Scientist: The target is Immunity protein 10 from Alloalcanivorax: MNATRVTFHARSVVLDHPEGFCYLLGFADDPENPERYLVLQRDFEALEAVEEAPGYYLEWCDPEHGGWGGVDTVTQTADALTLTFEAAVGEMLGLRCLTITFDAGGVDDATLSARLERMFRDCGVRLSLL

The starting nanobody, numbered sequentially along its chain, is: QVQLVESGGGLVQAGGSLRLSCAASGFISRADIMHWYRQAPGKEREWVAAISLASGRTHYADSVKGRFTISRDNAKNTVYLQMNSLKPEDTAVYYCNVNDFRFTGEDEDYWGQGTQVTVSA

Modelled complex:
Amino acid sequence: MNATRVTFHARSVVLDHPEGFCYLLGFADDPENPERYLVLQRDFEALEAVEEAPGYYLEWCDPEHGGWGGVDTVTQTADALTLTFEAAVGEMLGLRCLTITFDAGGVDDATLSARLERMFRDCGVRLSLL
Amino acid sequence: QVQLVESGGGLVQAGGSLRLSCAASGFISRADIMHWYRQAPGKEREWVAAISLASGRTHYADSVKGRFTISRDNAKNTVYLQMNSLKPEDTAVYYCNVNDFRFTGEDEDYWGQGTQVTVSA
Repeated sequence: MNATRVTFHARSVVLDHPEGFCYLLGFADDPENPERYLVLQRDFEALEAVEEAPGYYLEWCDPEHGGWGGVDTVTQTADALTLTFEAAVGEMLGLRCLTITFDAGGVDDATLSARLERMFRDCGVRLSLL
Repeated sequence: QVQLVESGGGLVQAGGSLRLSCAASGFISRADIMHWYRQAPGKEREWVAAISLASGRTHYADSVKGRFTISRDNAKNTVYLQMNSLKPEDTAVYYCNVNDFRFTGEDEDYWGQGTQVTVSA
């Protein structure tokens, strides 16, 4: 049975696309051999949504568990990030609630907060950030 | 560990067309950006084009805009470069590339072995 609530510890956190092609947030349990990861990606311009669903791309653990949109809530605490998903997307992913934990001081709270705001801007996601 | 194999190069007269393919094997996220680069003998490697695998958004070097088109087929894990109106200046080895930075925060470049394109006057 697939778990409906998952927690993993991110040993890798990527907050910016190093080549500058898009907005990127990446969280992985192991940077070398990730078994659990969440990637969020968003093109800079509104025009990039013309051929794809508006907003952000989400991928959970493999490309077959990917799609456009579907996050319902995002809650940021000092050492963790919790996401919930709209029902249809949650069923596709096998995931009702995802909590990602970080090492204390491993991620700057204000930087992560700003990146989450720009990732989810105008997408109807309910944000509770620091 | 990603492996990239380019194909489709060859000899063509100026004004002609070629279509290059880059087949990827191993783990590729749809969050990756795939690139074409080229290198003429005795010159620095030069970026040509890029495509987002997720959105299909494309980017081009000025020298190829309007003549080259990058595209992808995610079902085949393949990226293409359609090259039209070829000039002798386009003569080079063409490489595809992906950088796996989404999980490490460090550059991890994967390159193919390249395919030769020769454009005769």

Colleague: None of these nanobodies has been made or assayed, so all structures and effects on binding are predictions.

Scientist: What does F101Q/E106R do in CDR3?

Colleague: It is predicted to boost binding, and becomes the parent. Binder F101 lies against target H17, P18 and E19, and glutamine keeps only P18. E106 has no lasting partner, whereas arginine forms a salt bridge with target E32, although binder E108 now sits near that acid too. The new charge pair plausibly helps, but neither mutation is seen alone.

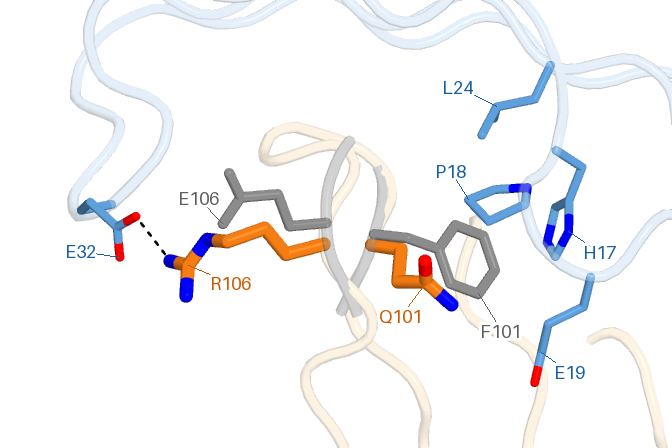
F101Q/E106R near target H17, P18, E19 and E32, with old side chains gray, new ones orange and target residues blue. Throughout, dashed lines are the polar contacts of just the one model drawn; the text goes by what most predictions agree on, which may be fewer bonds.

Scientist: How about A31V/S55D, in CDR1 and CDR2?

Colleague: Predicted affinity falls. Valine reaches target L24 and Y57 as well as V39 and Q41, but loses alanine's backbone hydrogen bond to Q41. Binder S55 hydrogen-bonds to target D43, and aspartate replaces that bond with neighboring negative charges. These costs may outweigh the extra packing.

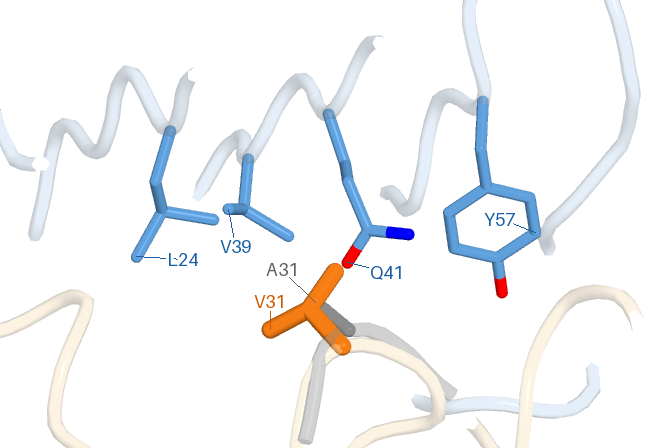
A31V beside target L24, V39, Q41 and Y57.

Scientist: And R30E/S55P/R102I/F103L, spanning all the CDRs?

Colleague: That mutant ranks far lower. Binder E30 keeps arginine's contacts, and I102 gains packing against target L24 and V39. However, proline has no hydroxyl to offer target D43, and leucine at 103 loses the ring's contacts with target A28 and V39. Binder H35 also loses its hydrogen bond to target E19, so the damage may be shared.

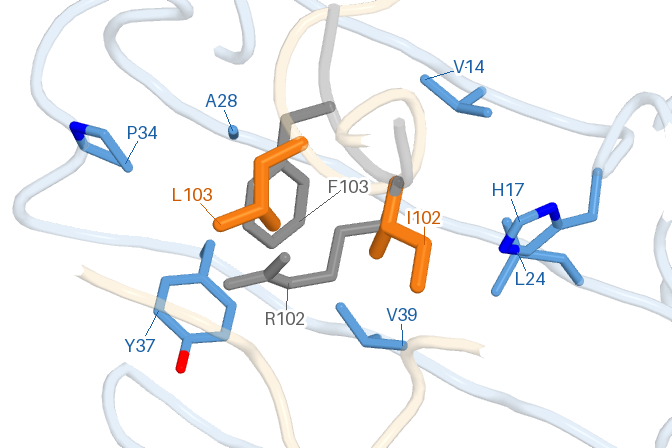
F103L and R102I among target L24, A28, P34, Y37 and V39.

Scientist: What happens with F27G/S55N?

Colleague: It is predicted to diminish binding. In CDR1, the F27 ring rests on target Y37 and P63, and glycine gives up both. Asparagine at 55 touches target D43 and W68 but lacks serine's hydrogen bond. Binder R57 trades a backbone bond with target E45 for a salt bridge, apparently without making up the loss.

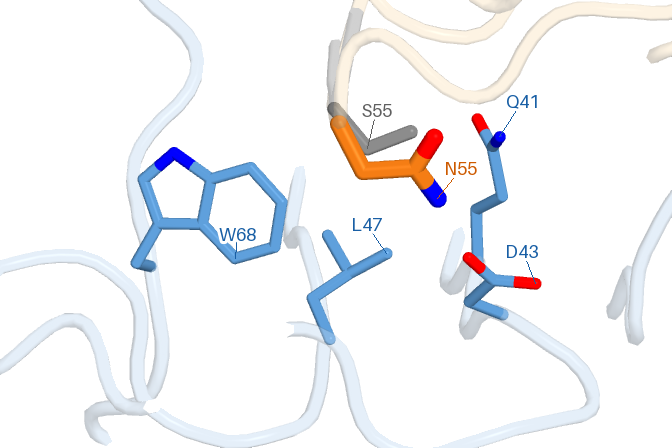
S55N beside target D43 and W68.

Scientist: Where does S55G/R102F land?

Colleague: Far below the parent in predicted affinity. Binder R102 only grazes the surface around target G26 and V39, while phenylalanine settles onto it. Glycine, though, loses the bond to target D43 and most of the contact with W68. That loss, or removing a positive charge facing an acidic target, could be responsible.

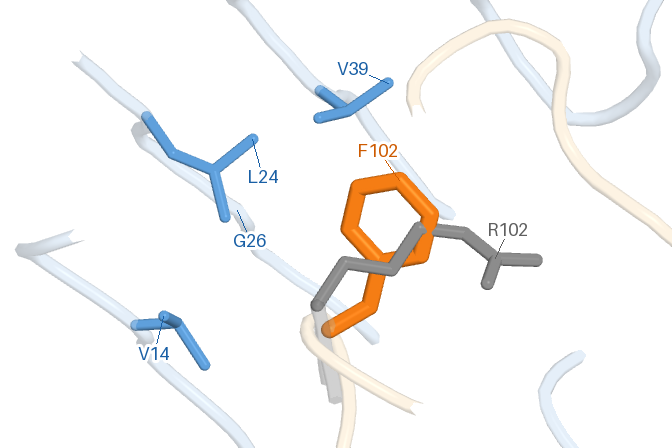
R102F near target V14, L24, G26 and V39.

Scientist: What about I33V/H35R/S52R/S55T?

Colleague: Predicted affinity drops sharply. In CDR1, valine keeps isoleucine's contact with target F21 but not H17, and R35 loses histidine's hydrogen bond to target E19 and its contact with F21. In CDR2, R52 gains a salt bridge to target D43, but T55 misses serine's bond there despite having a hydroxyl. Complementary charge alone seems insufficient.

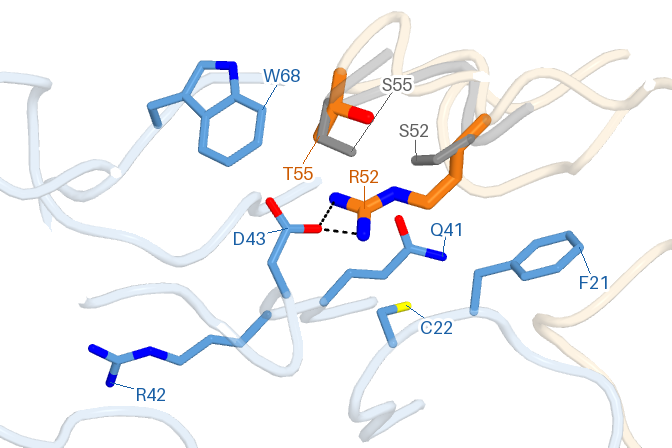
S52R and S55T around target C22, D43 and W68.

Scientist: And A31N by itself?

Colleague: It ranks much lower. Asparagine still touches target V39 and reaches Y57, but the backbone hydrogen bond to Q41 disappears, as it does with valine. I infer that this partly hydrophobic spot needs a small side chain so the binder's backbone can come close.

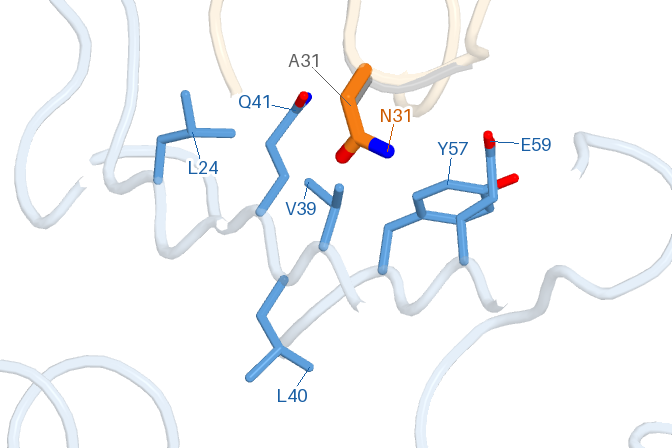
A31N among target V39, Q41 and Y57.

Scientist: How does S55K/R57F/N99S/E108L fare?

Colleague: It is predicted to diminish binding greatly. K55 keeps target W68 but loses the D43 bond. Binder R57 makes a salt bridge to D43 and a hydrogen bond to the backbone of target E45, and phenylalanine retains only the packing against D43 and L47. In CDR3, position 99 stays marginal and L108 removes an acid near target E32. The lost CDR2 bonds look the likelier cause.

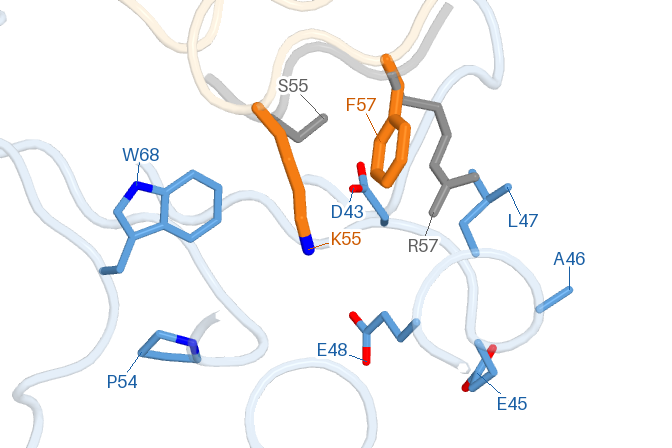
R57F and S55K near target D43, E45, L47 and W68.

Scientist: What comes of S29K/G105N?

Colleague: Predicted affinity goes down. Binder S29 hydrogen-bonds to target E59, but lysine lies against target P63 instead of pairing with the acid. Binder R30 also loses its backbone bond to E59, and F27 leaves target Y37. Position 105 just brushes target V14 either way, so a disturbed CDR1 is the more likely explanation.

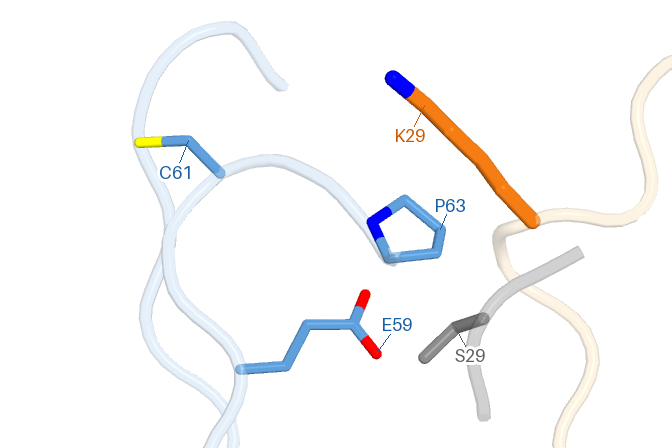
S29K near target E59 and P63.

Scientist: What does D100P do in CDR3?

Colleague: It ranks higher and becomes the parent. Neither residue makes steady contact with the target, so the effect is presumably indirect. Binder R102 gains a salt bridge to target E19, T104 bonds to the backbone of target P31, and binder E108 is no longer close to target E32. Proline may hold the loop in a useful shape, and shedding an acid may help too.

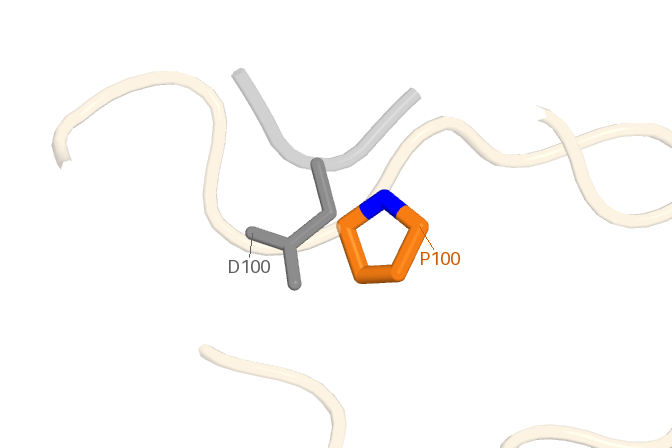
D100P, with no target residue close enough to be drawn.

Scientist: And I33P/R57Y?

Colleague: It ranks far lower, and the prediction cannot place it reliably on the target. In the parent, binder I33 touches target F21, and R57 lies along target D43 and L47. Proline might distort the strand and tyrosine removes a charge, but there are no dependable new contacts to check those ideas against.

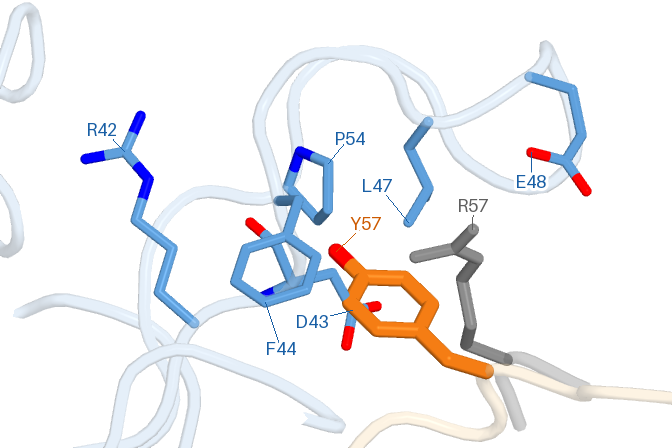
R57Y, laid onto the parent's pose, near target D43 and L47.

Scientist: How about S52T/S55M/R102N/F103R?

Colleague: Predicted affinity falls steeply. T52 remains peripheral, and M55 spreads over more of the target but loses the D43 hydrogen bond. N102 touches target L24 and gives up the salt bridge to E19. Binder F103 covers target L24, Y37 and V39, which arginine only skims. That hydrophobic patch probably suits a ring better than a charge.

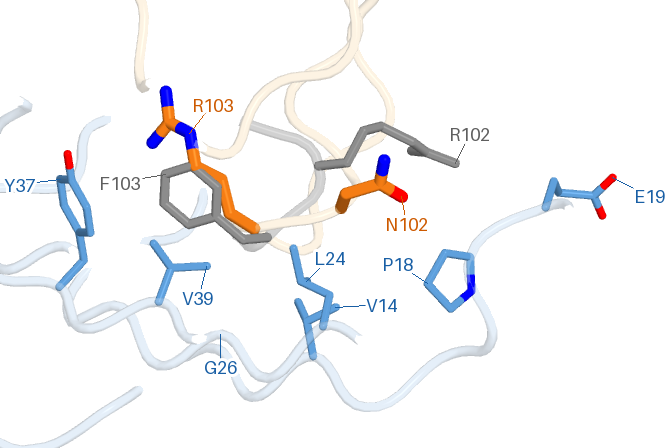
F103R and R102N near target E19, L24, Y37 and V39.

Scientist: What is the result of I28L/R30G/D32N/Q101F?

Colleague: This combination is predicted to boost binding, so it becomes the parent. In CDR1, L28 stays at the edge of target P63, and N32, like aspartate, has no steady partner. G30 sheds arginine's packing on target Y57 and P63 but keeps the backbone bond to E59, while binder A31 gains contact with target Q41 and Y57. The restored F101 now rests on target P34. A closer fit may explain the gain, though no single mutation can take credit.

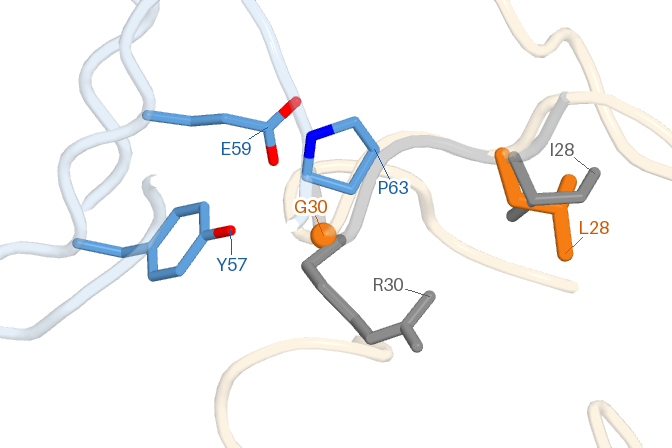
R30G and I28L near target Y57, E59 and P63.

Scientist: And I33Y/H59W/F103H/G105I?

Colleague: The mutant ranks much lower, with no trustworthy binding position. In the parent, binder I33 and H59, in CDR2, both touch target F21, F103 lies on target Y37 and V39, and G105 grazes target V14. Larger side chains could crowd the interface and histidine is more polar than phenylalanine, but those are only guesses.

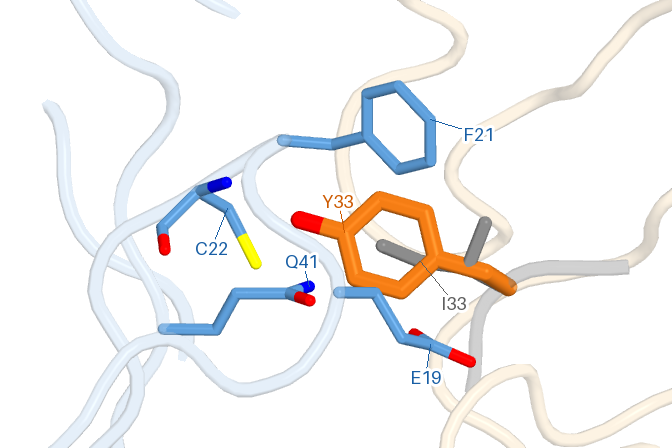
I33Y, laid onto the parent's pose, near target E19, F21, C22 and Q41.

Scientist: What follows from S55R/F101H/F103L/T104A?

Colleague: A large fall in predicted affinity. H101 swaps target P34 for a hydrogen bond to E32, and L103 keeps target Y37 and V39 while adding a backbone bond to S12. But R55 loses the bond to target D43, and A104 loses threonine's bond to target P31 and its packing against A28 and P34. Binder S29 also lets go of target E59. The losses seem to outweigh the gains.

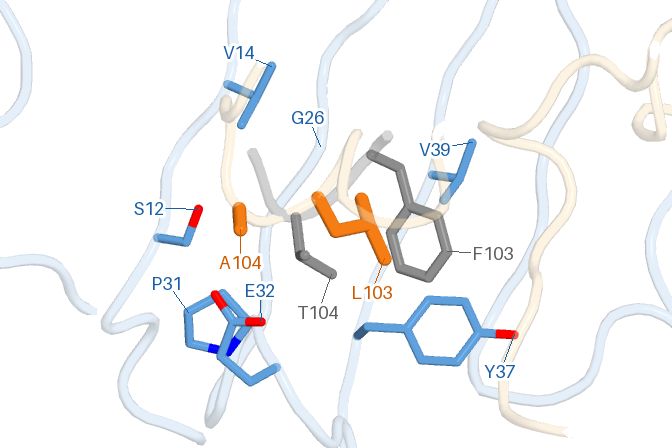
F103L and T104A near target S12, P31, Y37 and V39.

Scientist: What about F101Y?

Colleague: Predicted affinity is essentially unchanged, and the parent stays. Either ring rests on target P34, and the added hydroxyl finds no evident partner.

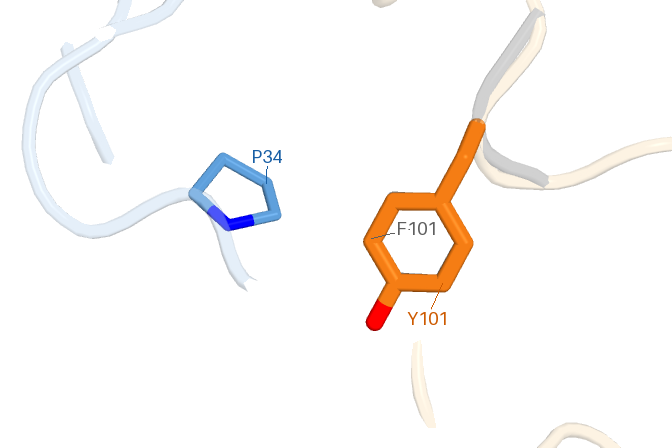
F101Y beside target P34.

Scientist: Which design is best overall?

Colleague: The one carrying I28L/R30G/D32N/D100P/E106R, with position 101 back at phenylalanine. It ranks far above the start, and its interface is confidently predicted: QVQLVESGGGLVQAGGSLRLSCAASGFLSGANIMHWYRQAPGKEREWVAAISLASGRTHYADSVKGRFTISRDNAKNTVYLQMNSLKPEDTAVYYCNVNPFRFTGRDEDYWGQGTQVTVSA

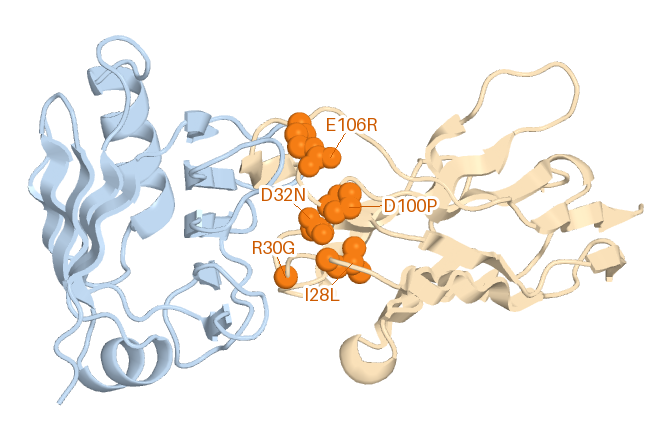
The final complex, with the target pale blue, the binder pale orange and side chains that differ from the start as orange spheres.

Scientist: So what does this target want from a binder?

Colleague: The predictions favor small residues in the middle of CDR1: S29 and the backbone of G30 bond to target E59, and A31 fits against target V39, Q41 and Y57. Beside them, binder F27 covers target P63. Binder I33, W47, A50 and H59 surround target F21, while H35 bonds to target E19.

In CDR2, they favor serine at 55, bonded to target D43 and touching W68, with R57 alongside. Every replacement of S55 loses that bond and ranks lower, though always in company with other mutations.

In CDR3, they favor proline at 100, an aromatic ring at 101 for target P34, phenylalanine at 103 for target Y37 and V39, and threonine at 104 for the backbone of target P31. Arginines at 102 and 106 meet target E19 and E32.

The changes to avoid, on these predictions, are enlarging binder position 31, putting an acid beside target D43, crowding target F21, and trading a well-placed hydrogen bond for extra bulk or charge.